The binder covers a largely helical surface of a protein adenylyltransferase from Alphaproteobacteria, where a hydrophobic patch lies among charged side chains and loops. The binder is a 65-residue minibinder with three helices. Every complex described here is a model, and every binding outcome is a prediction drawn from it, not a measurement.

Target sequence: MRHYCAVHRHLFQDVYAWAGKVRRIRTGKDGAWFCYPEHIPGQLTTTFGKLKATGFLRGLAAGAFACAGASFLAELNAIHAFREGNGRTQTLFFAMLAEAAGHPMDLRRLQPDAMLDAMIRSFSGDEAALRKVIEGLMA

Starting binder sequence: MSKKEELSAALQELNDLITQLMEASGGDEELKEKLHRRFRKVLKESPVAKEFMSSMFGESDEDFF

Structure prediction before any mutation:
Amino acid sequence: MRHYCAVHRHLFQDVYAWAGKVRRIRTGKDGAWFCYPEHIPGQLTTTFGKLKATGFLRGLAAGAFACAGASFLAELNAIHAFREGNGRTQTLFFAMLAEAAGHPMDLRRLQPDAMLDAMIRSFSGDEAALRKVIEGLMA
Amino acid sequence: MSKKEELSAALQELNDLITQLMEASGGDEELKEKLHRRFRKVLKESPVAKEFMSSMFGESDEDFF
């Protein structure tokens, strides 16, 4: 989780005084609340603990990587750790993770509307669309 | 320039390239190709970006935090 917060800090340190710091306020989207602020540190610790236990998704075949990657992004999206900049931080962090895991992403194929729809569906527990988006970005 | 400052510059460039690729979606294929090549180059060849990514899997480098 240190690296995840560091990405946010480096991206937004000249924009927000709270760059790299998890939010202390409730935030929500489409009538639902993201993770309550008091639970964010514990949820991030659990999410990144699972990531570490998988070896940061290294050694996975393409299909397994897309499946595990979708689950990871869905967890980050549900946590929504920052007041702003979550989408940019998630996208950049995942692109770096994918590169390091041997599954470089072809961002020429990224369709913002499809990604947004997939992230919304994952918040409701349906990760299938997000898995397909990730599969479509894998070279 | 410190490693921290170099990392900020690299990450901000990568983010700007992602933003431009999203904005070019459904549009100029030549521009998308150019942006993608630069994104790949920074991600694969930037020493500080490589070092930051490697530190995720092992020894922490406090210079980035």

Each mutant carries substitutions in the binder and is compared with the baseline, the best design so far.

The first mutant, L to K at position 7 and L to M at position 43, is inferior by the score. In helix 1, the leucine rests against target H10, whereas the lysine finds no stable partner. In helix 2, the methionine keeps target E99 and adds M96. The lost packing may outweigh that gain.

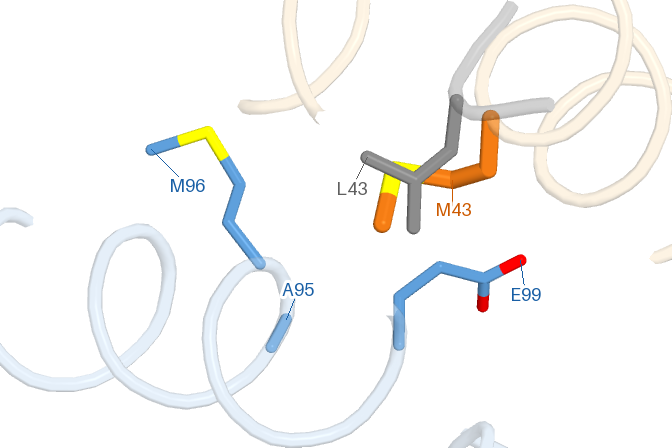
L to M at position 43 near target A95, M96 and E99, with the old side chain gray, the new one orange and target residues blue. These views use one predicted model apiece and draw its polar contacts as dashes; the discussion ignores those that don't recur across predictions.

Changing L to A at position 11 and F to Y at position 64 is predicted to diminish binding. Binder L11 nestles among target V7, H10, L92 and M96, and alanine is too short to fill that space. In the tail, the tyrosine loses the backbone hydrogen bonds that F64 makes with target R9 and H10.

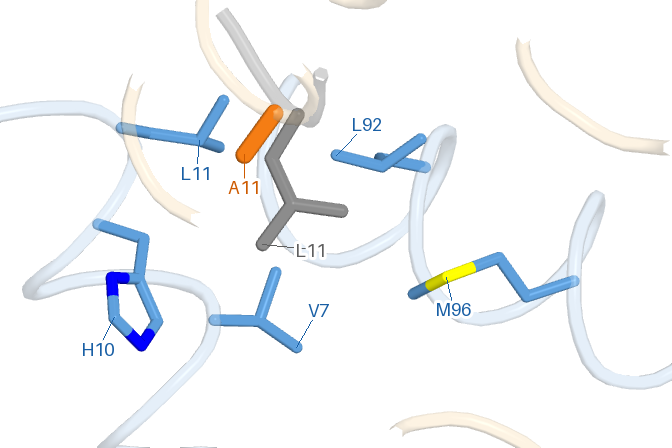
L to A at position 11, with target V7, H10, L11, L92 and M96.

With N to D at position 15 and A to M at position 49, the mutant is superior by the score. The asparagine only lies against target L11 and R88; aspartate keeps the leucine contact and forms a salt bridge with the arginine. In helix 3, methionine reaches target M96, where alanine had no lasting contact. Either could help, and both enter the baseline.

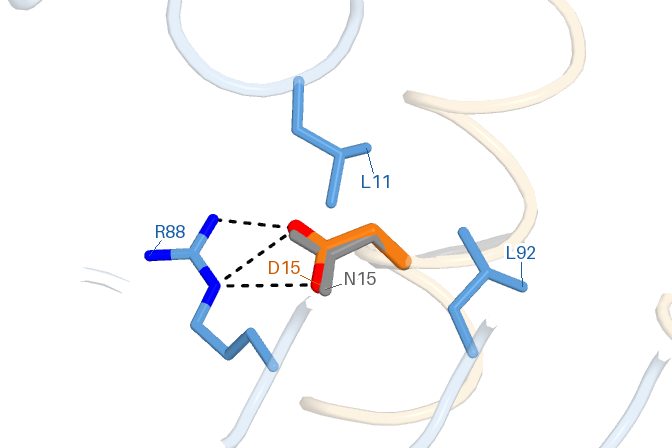
N to D at position 15, with target L11, R88 and L92.

Substituting Q to R at position 12 and M to E at position 22 is predicted to boost binding. Arginine preserves the glutamine's hydrogen bond to the target H10 backbone and its contact with target L11, while adding a salt bridge to D14. Glutamate lies against target L110 and P112 just as methionine did. The new charge pair is the likelier explanation, and both substitutions are carried forward.

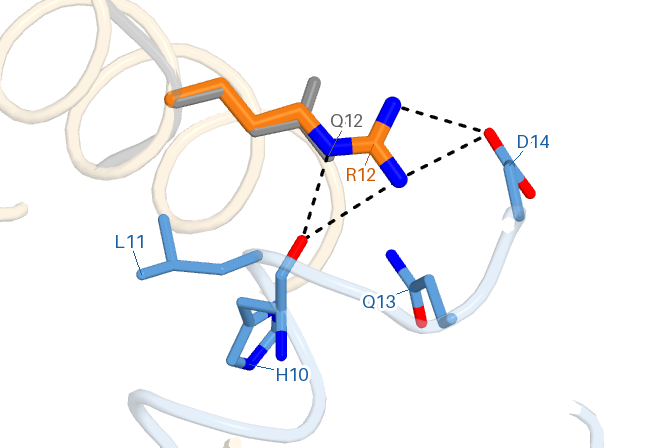
Q to R at position 12, with target H10, L11, Q13 and D14.

The pairing of L to Y at position 7 with S to E at position 8 scores as inferior. Tyrosine still meets target H10, and glutamate retains the serine's hydrogen bonds to H10 and Q13. These contacts do not explain the decline, although binder K32, R40 and F52 each lose a contact elsewhere.

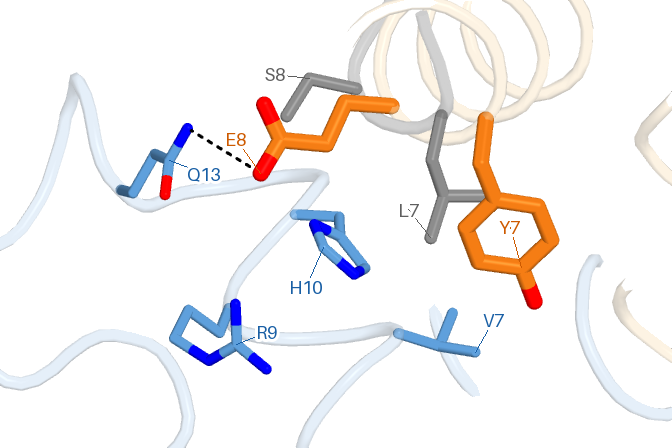
L to Y at position 7 and S to E at position 8, with target V7, R9, H10 and Q13.

K to R at position 4, with M to V at position 49, leaves the score about level. The lysine only grazes target H10, and the arginine sits near the like charge of target R9. Valine gives up the contact with target M96, which suggests that M49 is not essential. The baseline stays.

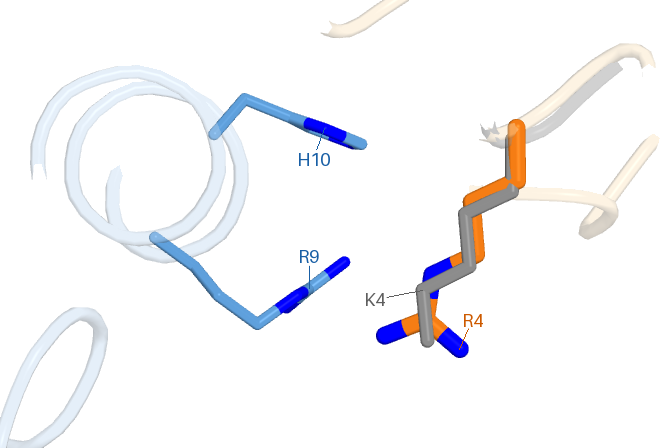
K to R at position 4, with target R9 and H10.

Binding is predicted to diminish with L to V at position 14 and E to Q at position 33. Valine still touches target L92, though with a smaller side chain. Neutral glutamine turns the salt bridge between helix 2 and target R108 into a hydrogen bond, plausibly a weaker attraction.

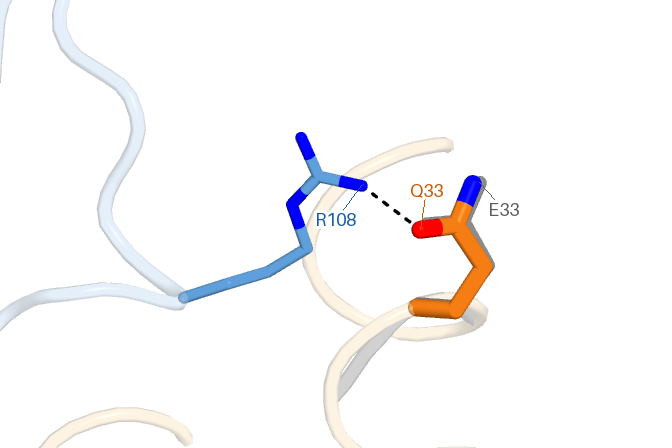
E to Q at position 33, with target R108.

The mutant carrying K to E at position 4 and D to E at position 15 is inferior by the score. E4 gains a salt bridge to target R9 and a hydrogen bond to H10, while E15 keeps the bridge to R88. That looks favorable locally, but binder F52 loses target A6 and binder M56 loses its backbone hydrogen bond to H3. An added charge pair does not guarantee a better interface.

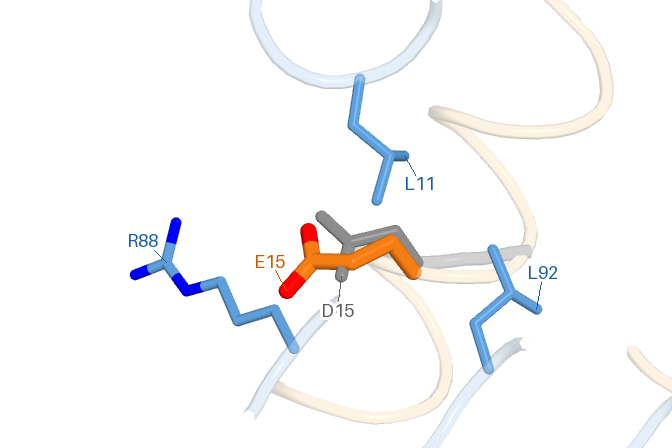
D to E at position 15, with target L11, R88 and L92.

Predicted binding is essentially unchanged by S to T at position 8 and H to F at position 36. Threonine keeps the hydroxyl and both hydrogen bonds, to target H10 and Q13. The histidine lies on target D106 and R108, and phenylalanine extends this to M105 and L107 without evident benefit. Neither is kept.

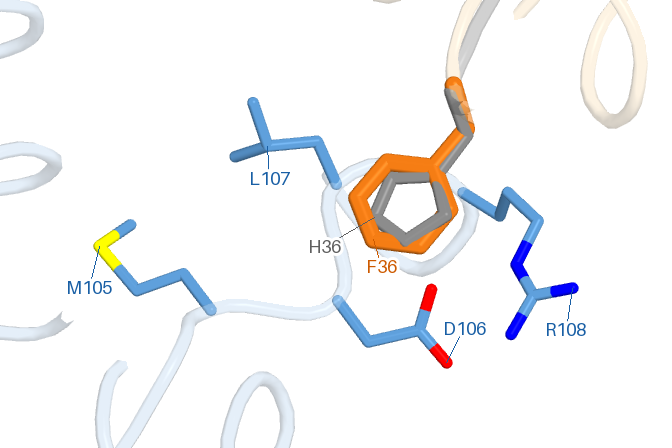
H to F at position 36, with target M105, D106, L107 and R108.

S to D at position 25 and F to R at position 57 together give an inferior score. The loop serine hydrogen-bonds to the target L110 backbone and touches P112; aspartate merely brushes Q111. Binder F57 covers target F56, M96, L97 and A100. Arginine retains only F56 and brings positive charge near target R58, a poor match for this hydrophobic spot.

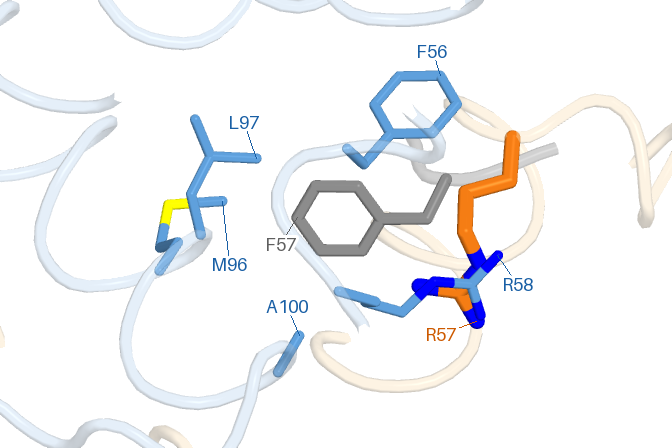
F to R at position 57, with target F56, R58, M96, L97 and A100.

Combining E to M at position 33 with M to L at position 53 is predicted to diminish binding. Methionine lies along target R108 but cannot form the salt bridge. In helix 3, leucine keeps target M96 but loses E99. Both uncharged replacements of E33 thus occur in inferior mutants, hinting that its charge matters.

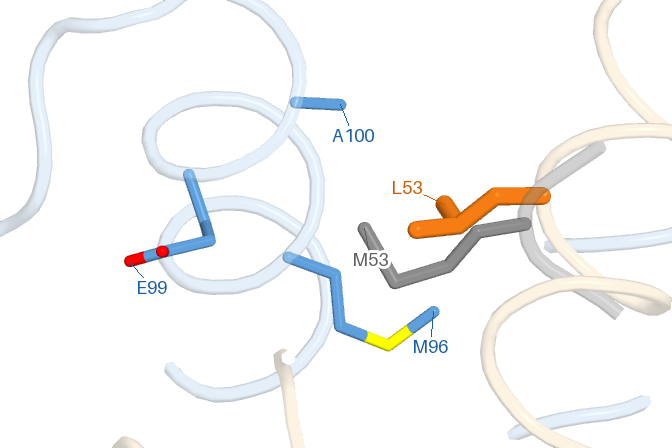
M to L at position 53, with target M96, E99 and A100.

By the score, F to L at position 39 with E to K at position 59 is inferior. Leucine preserves the contact with target L107, with less bulk. The loop glutamate pairs with target R58, while lysine has no steady partner, so the charge reversal is a plausible cause.

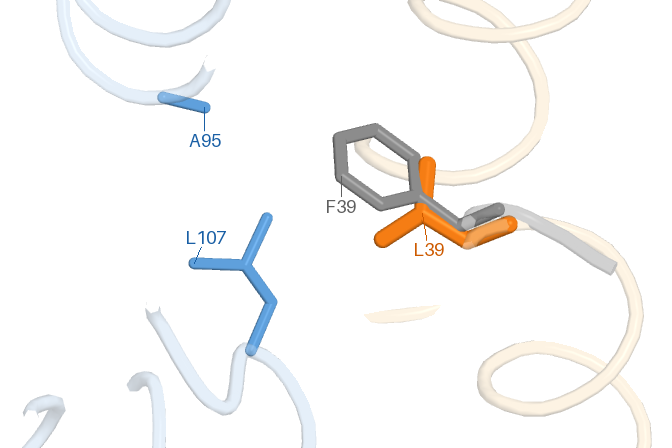
F to L at position 39, with target A95 and L107.

L to M at position 11, alongside R to L at position 12, is predicted to diminish binding. Methionine keeps target H10, L92 and M96 and adds V7. Leucine at 12 still touches target L11, but can supply neither the hydrogen bond to the H10 backbone nor the salt bridge to D14.

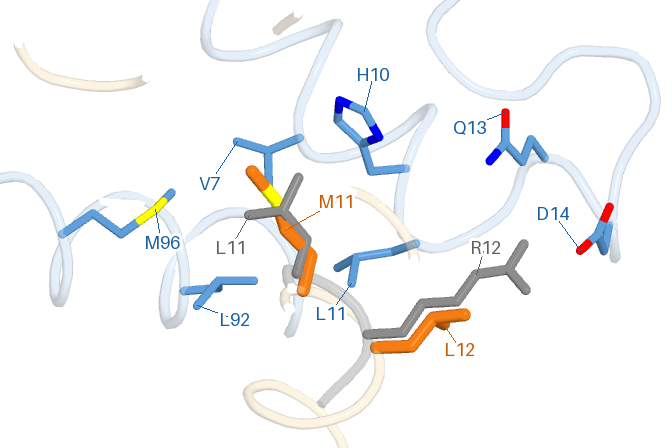
L to M at position 11 and R to L at position 12, with target V7, H10, L11, Q13, D14, L92 and M96.

When K to P at position 4 accompanies L to M at position 11, the score is inferior. Proline, like lysine, scarcely reaches target H10, though it may disturb helix 1. Methionine again adds target V7, and binder F52 again loses H3. The flexible methionine may fit less well than leucine, but it is never tested alone.

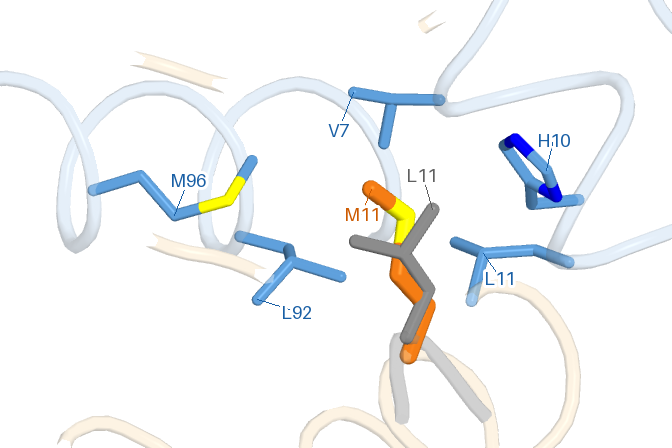
L to M at position 11, with target V7, H10, L11, L92 and M96.

H to Y at position 36 and R to M at position 40 make little difference to the score. Tyrosine adds a hydrogen bond to the target M105 backbone and a contact with L107. Methionine forfeits the arginine's salt bridge to target E99 and most of its contact with P104. Gain and loss may cancel, and the baseline stands.

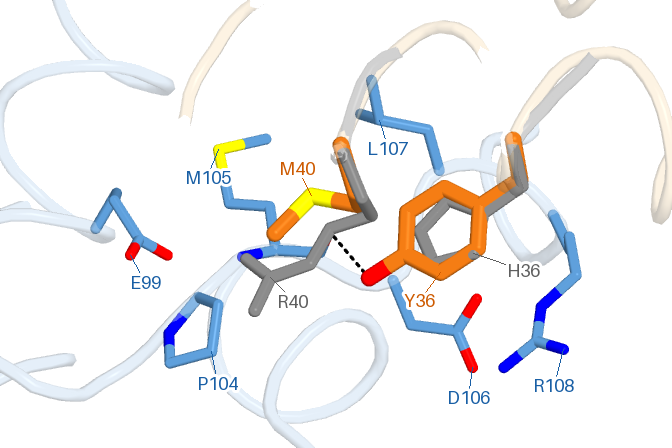
H to Y at position 36 and R to M at position 40, with target E99, P104, M105, D106, L107 and R108.

K to W at position 32 with F to V at position 57 is predicted to diminish binding sharply. The binder shifts on the target: the lysine's hydrogen bond to the R108 backbone is gone, and tryptophan lands instead on R9, H10 and Q13. Valine holds none of the phenylalanine's hydrophobic contacts. Losing anchors in two helices may be what lets the binder move.

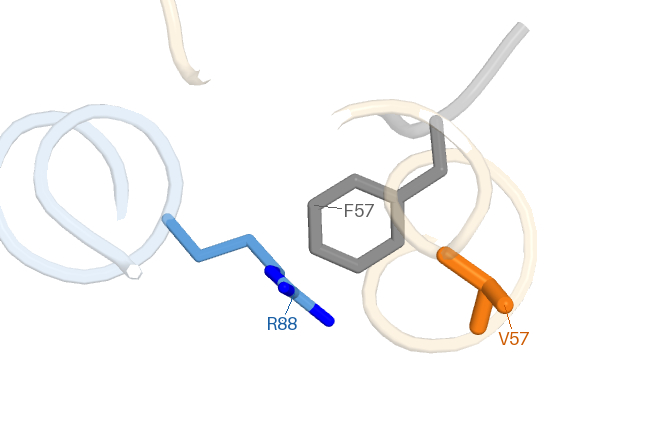
F to V at position 57, with target R88 and the old binder laid onto the new pose.

The mutant with L to G at position 11 and E to K at position 22 is far inferior by the score. No reliable binding arrangement emerges, so new contacts cannot be read. Glycine removes the side chain that meets target H10, L92 and M96, and tends to destabilize helices. Lysine reverses the charge beside target L110 and P112, with an unknown share in the result.

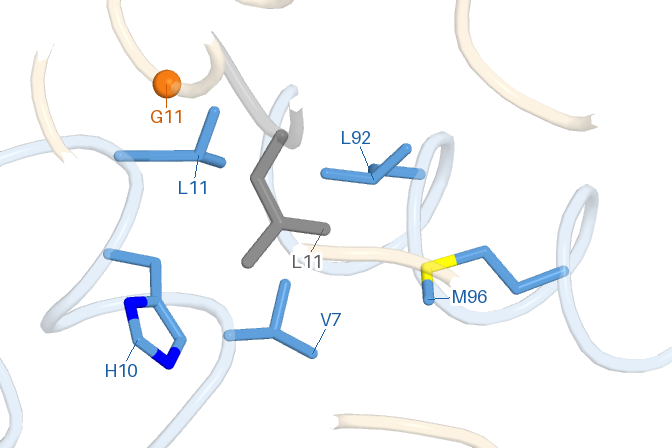
L to G at position 11, with target V7, H10, L11, L92 and M96.

The best design overall carries Q to R at position 12, N to D at position 15, M to E at position 22 and A to M at position 49. It is superior to the start by the score, and its interface is modeled with confidence.

Its sequence: MSKKEELSAALRELDDLITQLEEASGGDEELKEKLHRRFRKVLKESPVMKEFMSSMFGESDEDFF

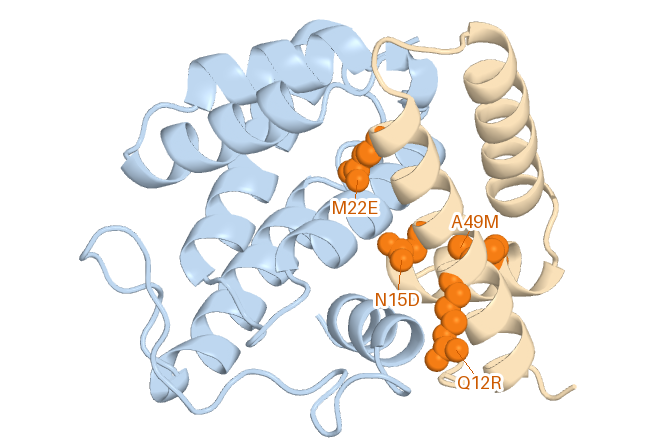
The whole final complex, target pale blue and binder pale orange, with side chains that differ from the start as orange spheres.

The predictions favor a binder that covers the hydrophobic patch with substantial nonpolar side chains: leucine at 11 against target L92 and M96, phenylalanine at 57 against F56, L97 and A100, and support from binder L14, I18, F39, F52, M53 and M56. Around this patch they favor complementary charges, with arginine at 12 for target D14, aspartate at 15 for R88, and glutamates at 33 and 59 for R108 and R58. Binder S25 and K32 add hydrogen bonds to the target backbone, while position 36 appears to accept several aromatic rings.

Because substitutions come in pairs, each preference is an inference. The models argue against shrinking the side chains at 11 or 57, placing positive charge near target R58, and removing the charges at 12 or 33.